# Side-chain substitutions in a minibinder against BcsS

The target was the cellulose biosynthesis protein BcsS from Limimaricola: MLRTLRRTALSLLLGCGLAPFAAHADGEYLQFDLGPKDSTAVVSFERSGVSAGALWSRYTDGGAVAFSLTGSRQVTPWGRPVTLRLGPTLRFDDGASIGAKLVAESYTSTGWGGVFAIGEINSIDWSYFSMLEATHQSSGLGLALVLTGDDTGYAEQSLVASKRLGRSDWRLRMGYGFDAREIFVGAALNTF

The starting design was a 64-residue minibinder: SMSESNKKYVRAFLRVMQKDAAKDKKMTLKQMEEKGKDNPELQAVLANAEGVYAFADKMLKELD

The predicted pose of the binder on its target:
Amino acid sequence: MLRTLRRTALSLLLGCGLAPFAAHADGEYLQFDLGPKDSTAVVSFERSGVSAGALWSRYTDGGAVAFSLTGSRQVTPWGRPVTLRLGPTLRFDDGASIGAKLVAESYTSTGWGGVFAIGEINSIDWSYFSMLEATHQSSGLGLALVLTGDDTGYAEQSLVASKRLGRSDWRLRMGYGFDAREIFVGAALNTF
Amino acid sequence: SMSESNKKYVRAFLRVMQKDAAKDKKMTLKQMEEKGKDNPELQAVLANAEGVYAFADKMLKELD
Repeated sequence: MLRTLRRTALSLLLGCGLAPFAAHADGEYLQFDLGPKDSTAVVSFERSGVSAGALWSRYTDGGAVAFSLTGSRQVTPWGRPVTLRLGPTLRFDDGASIGAKLVAESYTSTGWGGVFAIGEINSIDWSYFSMLEATHQSSGLGLALVLTGDDTGYAEQSLVASKRLGRSDWRLRMGYGFDAREIFVGAALNTF
Repeated sequence: SMSESNKKYVRAFLRVMQKDAAKDKKMTLKQMEEKGKDNPELQAVLANAEGVYAFADKMLKELD
């Protein structure tokens, strides 16, 4: 069977869609997703414009661990703040790969909540991850569209619903992958 | 039609969301006792919590 398809599933889960922002905000992001065939854990940590990330992924025919270390800078094209990140990446699966990733992200506060957008390209398999997420402040509900894929022919589109738990920084997650036709559930913590 | 595995995950999510909405309603009612029932921000939070609860209840019944 095609091992490359398994590695590209990692790219879907590797996206460090860490929001929000204030210029050079410090914080932590944790994410744990469980599905019938795939599971993921994401950890990210940022201090003073440097972000370290790790991802663990397990799927039917294997798994992988990936790491990144990126520096960030905020720019304001058209008066909109955008955070850019760049740095090395490592991936360990049936071998070891080294690469680099470029991330662009932006958060906009609205009267009813917020909108977060992120795009990431990683030179390992020329993988990409992007997400557009809207959150509604008073209900704690969120909805995101996630696009991911790579140069091995893998592509996935997912819709992710989320709910803030109480008044905490934890969010309950449920996603559906349109290509895999599978649901996953999870939780995320975002202290940014 | 949704697989039984997918229904299991959706049901689990809906149950947690419903429990959280019930907790949020209780906490909001307590805040209204302290700050007044006519506070429009608290009234909106309460309506949202009740709506989330009802939505989860309806969806759980449709999965059964």

All structures and binding effects described here were computed, not measured in a laboratory.

The target site combined hydrophobic strand residues (Leu172, Met174, Ile183 and Val185) with a positively charged patch (Lys163 and Arg167). The binder's first helix lay across both, while its second reached target Ser139. Each step was compared with the baseline, the best design up to that point. Below, residues belong to the binder unless marked as the target's.

## Step 1: Asn6Val

The model's output for Asn6Val was impaired binding. In the first helix, Asn6 had hydrogen-bonded to the backbone of target Arg181 and Ile183. Valine's side chain cannot form such bonds, which may explain why the variant could not be placed reliably.

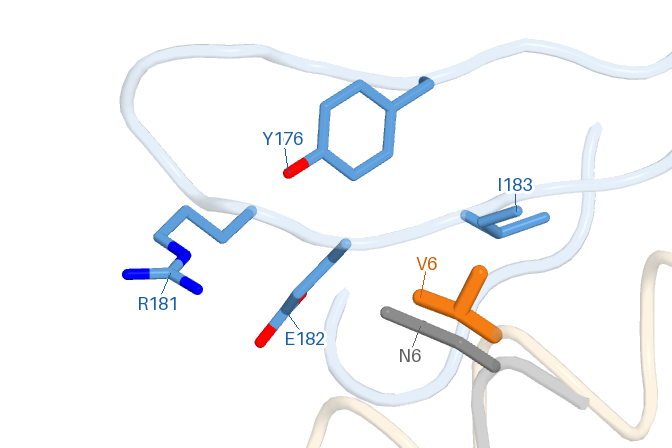
Asn6Val overlaid on the earlier pose near target Arg181 and Ile183, with the old side chain gray, the new one orange and target residues blue. Here and below, any dashes link polar atoms that lie close in one sampled model; the text follows the consensus of the predictions, so the two can differ.

## Step 2: Val45Met + Val52Asp

Set against the baseline, Val45Met + Val52Asp was predicted to bind far more tightly. Both valines, in the second helix, had scarcely reached the target. Met45 now rested against target Arg167, and Asp52 formed a salt bridge with target Lys163. Longer reach and complementary charge could each have helped, and the pair was carried forward.

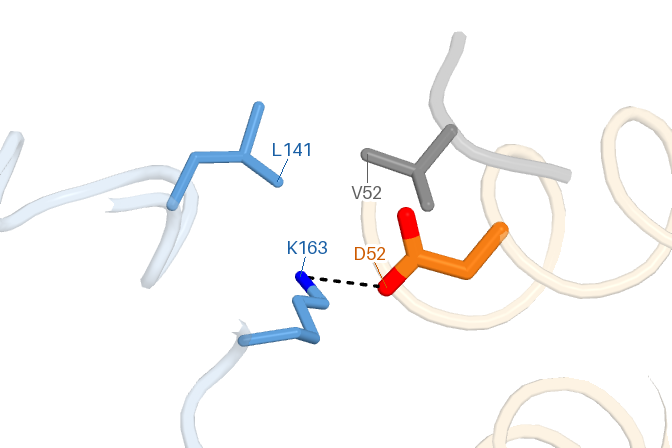
Val52Asp beside target Leu141 and Lys163.

## Step 3: Asp20Leu

Relative to the new baseline, Asp20Leu was expected to bind far worse. Leucine preserved this first-helix position's contact with target Leu165 but lost the hydrogen bond to the backbone of target Gly166. Asp24 and Thr28 also lost their bonds to target Arg167, suggesting that Asp20 helped align the helix with this loop.

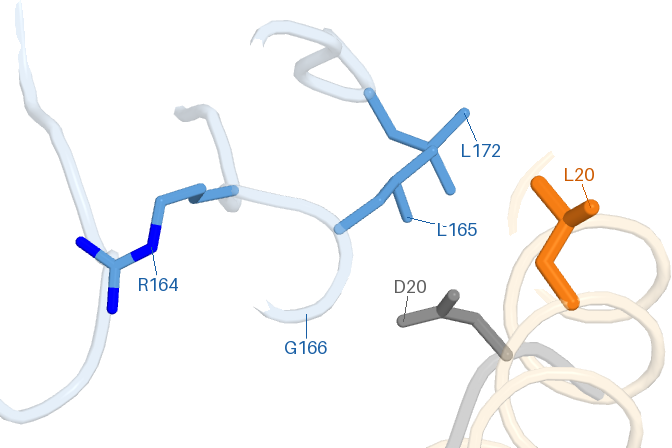
Asp20Leu beside target Leu165 and Gly166.

## Step 4: Met17Leu

Met17Leu rendered the binder more potent in the prediction and joined the baseline. Either side chain only grazed the target from the first helix, so direct contacts did not explain the gain. Leucine may have adjusted how the helices sat, since Tyr9 gained contact with target Leu34, and Asn48 with target Ser139 and Lys163.

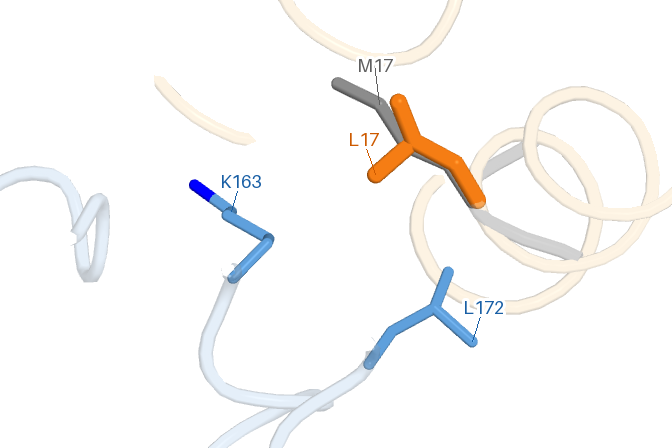
Met17Leu near target Lys163 and Leu172.

## Step 5: Val10Trp + Thr28Asp

Our model suggested that Val10Trp + Thr28Asp hindered recognition of the target. Val10 had nestled against target Met174 and Ile183, whereas the bulkier tryptophan touched only the methionine. Further along the first helix, Asp28 replaced a hydrogen bond to target Arg167 with a salt bridge. Poorer packing may have outweighed that charge pairing, and neither substitution was kept.

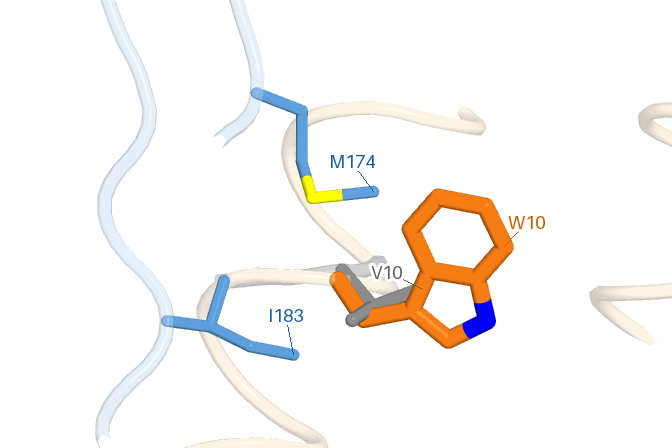
Val10Trp beside target Met174 and Ile183.

## Step 6: Val16Trp + Thr28Gln

Carrying Val16Trp + Thr28Gln, the design was predicted to be a far weaker binder. Val16 had lain against target Leu172, and Thr28 had hydrogen-bonded to target Arg167. Tryptophan may have crowded the first helix's binding face, but with no dependable structure for the complex, the cause remained uncertain.

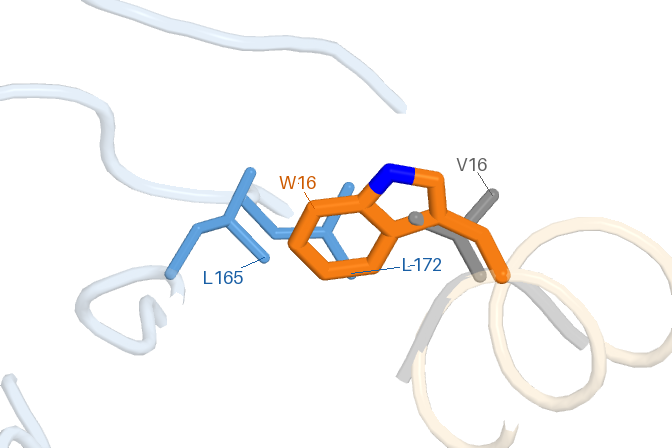
Val16Trp overlaid on the earlier pose near target Leu165 and Leu172.

## Step 7: Asp20Gly

For Asp20Gly, the model returned severely impaired binding. Glycine hardly reached target Leu165 and lost the bond to target Gly166, while the distant Asn6 and Tyr9 also shed contacts. Besides removing a useful side chain, glycine may have made the helix less stable.

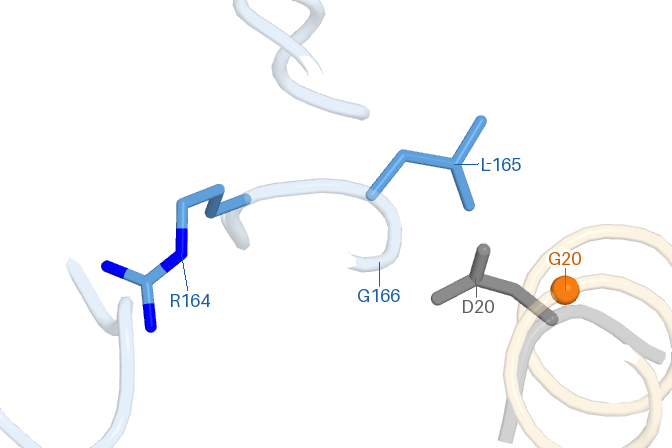
Asp20Gly near target Leu165 and Gly166.

## Step 8: Phe13Ile

Compared with the baseline, Phe13Ile was computed to bind far more weakly. From the first helix, Phe13 had covered target Leu172, Arg173 and Met174. Isoleucine instead met target Leu172 and Val185, and Asn6 lost its bonds to the target backbone. Hydrophobicity alone apparently could not replace a broad, flat ring.

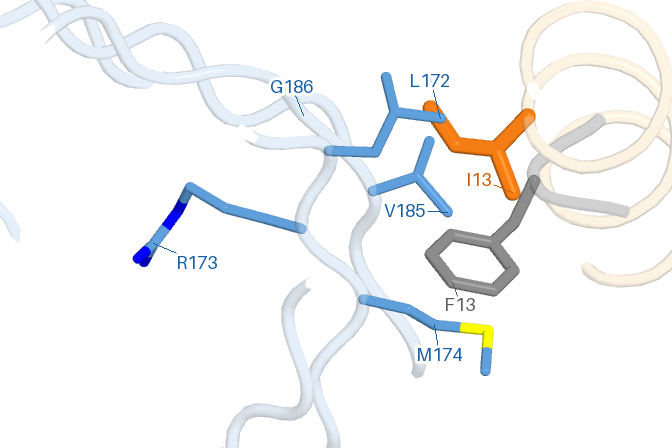
Phe13Ile among target Leu172, Arg173, Met174 and Val185.

## Step 9: Phe13Pro + Met45Arg

Relative to the baseline, Phe13Pro + Met45Arg was predicted to bind much worse. No trustworthy bound arrangement emerged. Proline removed the ring that covered the target strand and could have distorted the first helix. Arginine might also have been repelled by target Arg167, which Met45 had touched.

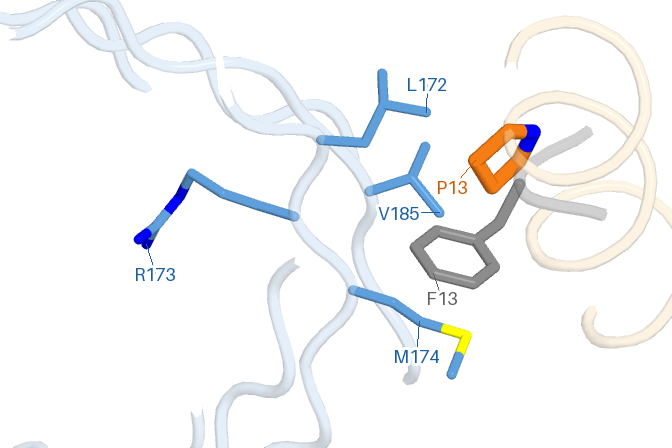
Phe13Pro with target Leu172, Arg173 and Met174.

## Step 10: Asn6Asp + Gln31Glu

In the model, Asn6Asp + Gln31Glu made the binder less potent. Asp6 still touched target Ile183 but lost the backbone hydrogen bonds, plausibly because aspartate lacks asparagine's donor group. Late in the first helix, Glu31 turned a hydrogen bond with target Arg167 into a salt bridge, which did not rescue the pair.

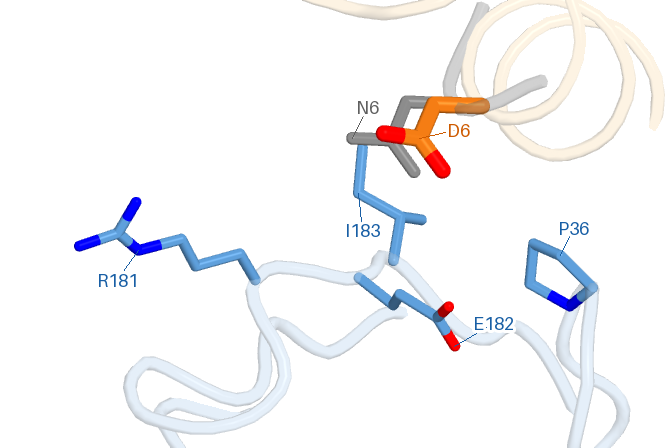
Asn6Asp beside target Arg181, Glu182 and Ile183.

## Step 11: Phe13Asp

Our model indicated that Phe13Asp greatly hindered recognition. Like isoleucine, aspartate touched target Leu172 and Val185 but gave up target Arg173 and Met174, and Asn6 again lost its backbone bonds. This repeated pattern suggested that the ring helped seat the helix. Putting a charge against a hydrophobic surface probably carried its own cost.

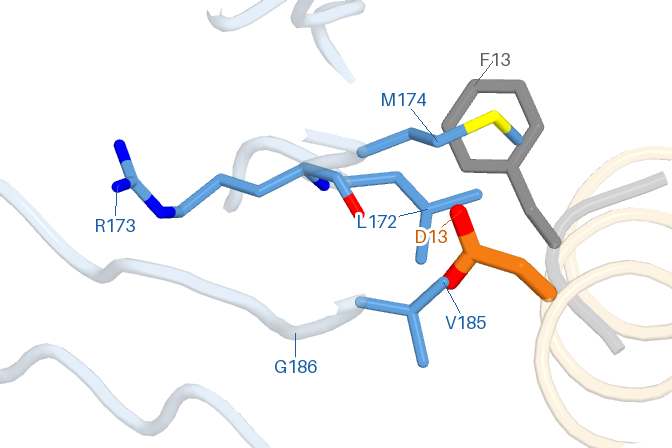
Phe13Asp among target Leu172, Met174 and Val185.

## Step 12: Asn6Asp + Asn48Asp

With Asn6Asp + Asn48Asp, the design was expected to be a much weaker binder than the baseline. Asp6 again lacked the backbone bonds. In the second helix, Asn48 had touched target Ser139 and hydrogen-bonded to target Lys163. Asp48 instead paired with target Arg167 while Asp24 lost that salt bridge, so the two acids may have competed.

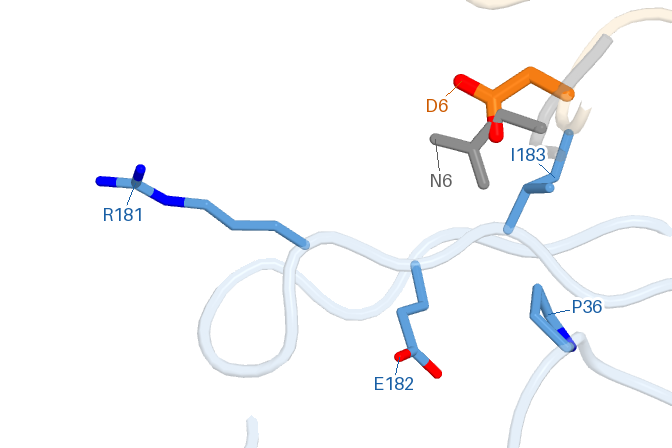
Asn6Asp near target Pro36, Arg181 and Ile183.

## Step 13: Phe13Tyr + Asn48Phe

The modelled result for Phe13Tyr + Asn48Phe was impaired binding. Tyr13 preserved the ring's contacts, while Phe48 leaned on target Ser138 and Ser139 without the hydrogen bond to target Lys163. Either tyrosine's added hydroxyl or the loss of a polar group at position 48 could have been responsible.

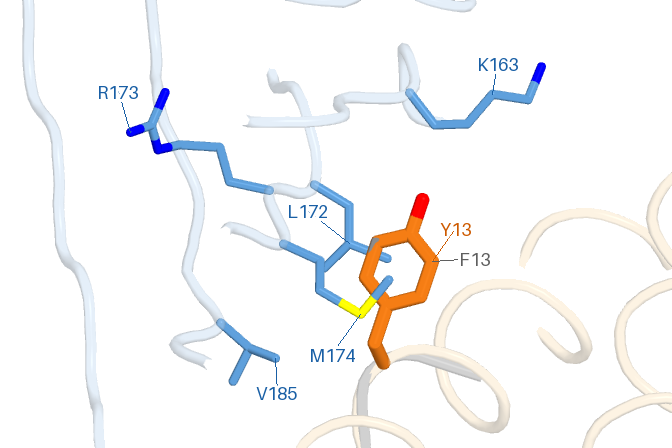
Phe13Tyr beside target Leu172, Arg173 and Met174.

## Step 14: Tyr9Trp + Asn48Met

Against the baseline, Tyr9Trp + Asn48Met was predicted to bind far more weakly. In the first helix, Tyr9 had touched target Leu34, Gly35, Pro36, Ile183 and Val185, hydrogen-bonding to the glycine's backbone. Tryptophan lost that bond and the isoleucine contact, Met48 could not hydrogen-bond to target Lys163, and Asn6 lost its bond to target Arg181. These losses probably added up.

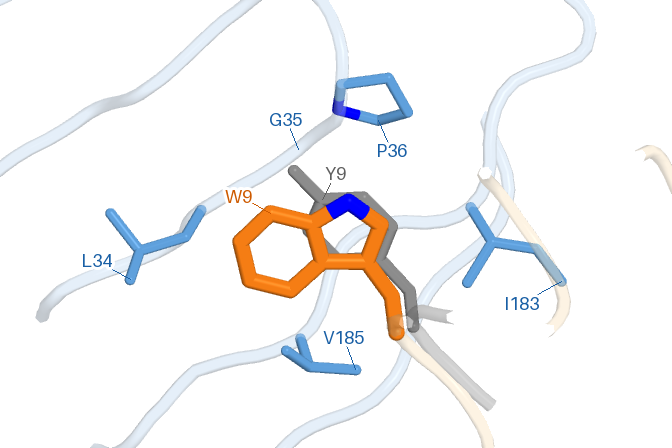
Tyr9Trp among target Gly35, Pro36 and Ile183.

## Step 15: Asp20Ser + Asn48Tyr

Relative to the baseline, Asp20Ser + Asn48Tyr was computed to bind worse. Serine seemed too short for its position, only brushing target Leu165 and Gly166. Tyr48 lay against target Ser138 and Ser139 but gave up the bond to target Lys163. Either loss could have mattered.

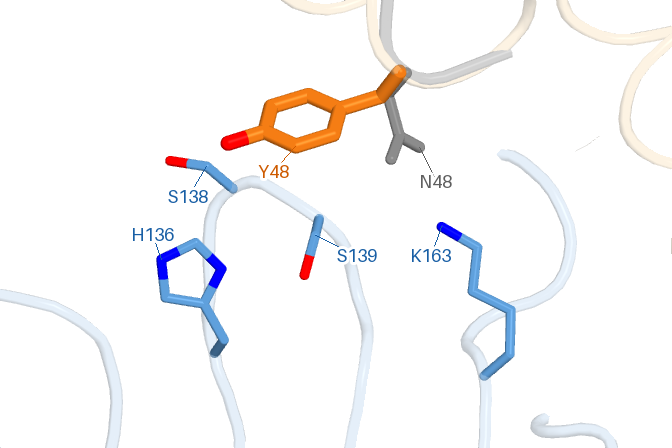
Asn48Tyr near target Ser138, Ser139 and Lys163.

## Step 16: Ser5Ala + Asp52Gln

Ser5Ala + Asp52Gln was predicted to render the binder more potent, and both were carried forward. Early in the first helix, Ala5 settled against target Pro36, which serine had only skimmed. Gln52 gave up the salt bridge to target Lys163 but stayed in contact and hydrogen-bonded to the backbone of target Ser139. Asp20 and Asp24 now paired with that lysine, while Asn48 released it. The gain could have come from nonpolar packing, the rearranged polar network or both.

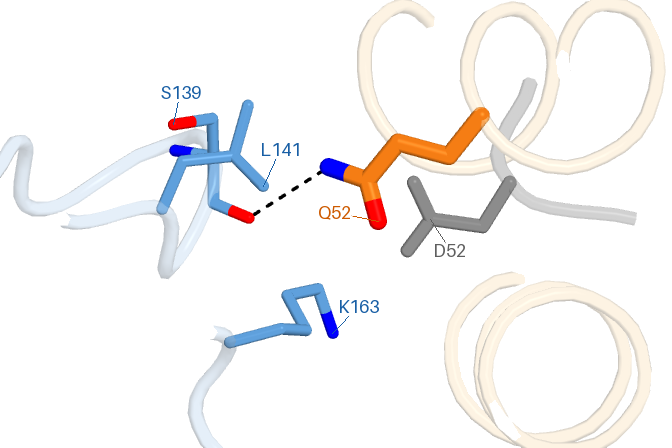
Asp52Gln beside target Ser139, Leu141 and Lys163.

## Step 17: Met27Tyr + Gln52Lys

Our model suggested that Met27Tyr + Gln52Lys strongly hindered recognition. Tyrosine replaced a flexible first-helix side chain that had rested on target Arg167, and lysine put a positive charge where Gln52 had touched target Lys163. Crowding and repulsion were both plausible, but the binder's placement was too uncertain to tell.

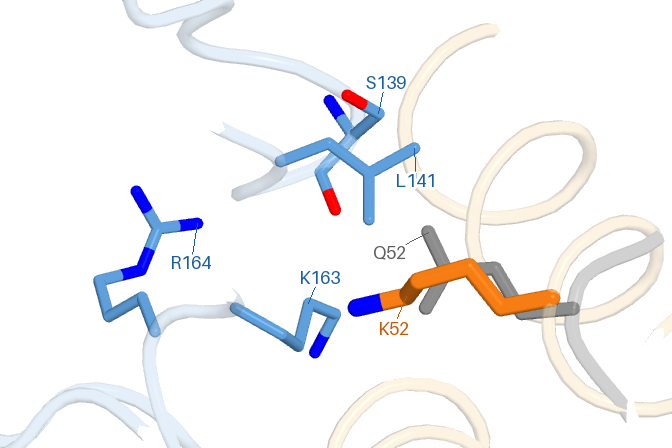
Gln52Lys overlaid on the earlier pose near target Ser139 and Lys163.

## The resulting design

The best design carried Ser5Ala + Met17Leu + Val45Met + Val52Gln. It was predicted to bind far better than the start, with a confidently modelled interface in which Met45 lay against target Ser138.

Its sequence was: SMSEANKKYVRAFLRVLQKDAAKDKKMTLKQMEEKGKDNPELQAMLANAEGQYAFADKMLKELD

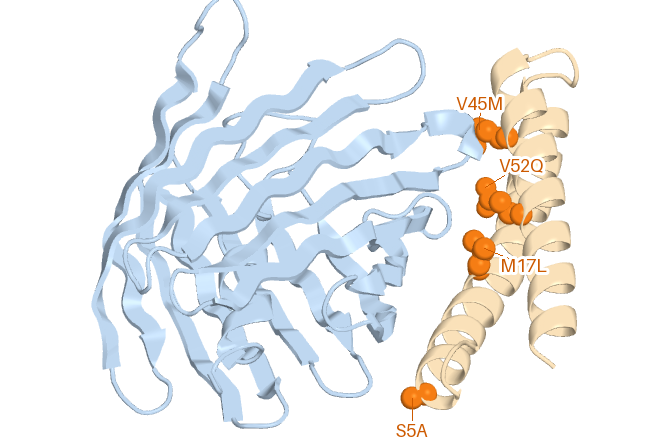
The final complex, with the target pale blue, the binder pale orange and side chains that differ from the start as orange spheres.

## What BcsS wants from a binder

Along the target's strands, the predictions favored an amide at Asn6 for backbone hydrogen bonds, Tyr9 for both packing and hydrogen bonding, and the flat ring of Phe13, flanked by compact Val10 and Val16. At the basic patch, they favored acidic Asp20 and Asp24, supported by Met27, Thr28 and Gln31. Near target Ser138 and Ser139, the preferred design offered flexible Met45 and the neutral amides Asn48 and Gln52. Leucine was favored over methionine at position 17 despite little direct contact.

The predictions argued against replacing Asn6, Phe13 or Asp20. Paired substitutions also cautioned, less conclusively, against tryptophan at positions 9, 10 or 16, replacing Asn48, and adding positive charge at 45 or 52. No variant that added a salt bridge to target Arg167 came out ahead, and each had also sacrificed packing or backbone hydrogen bonds elsewhere.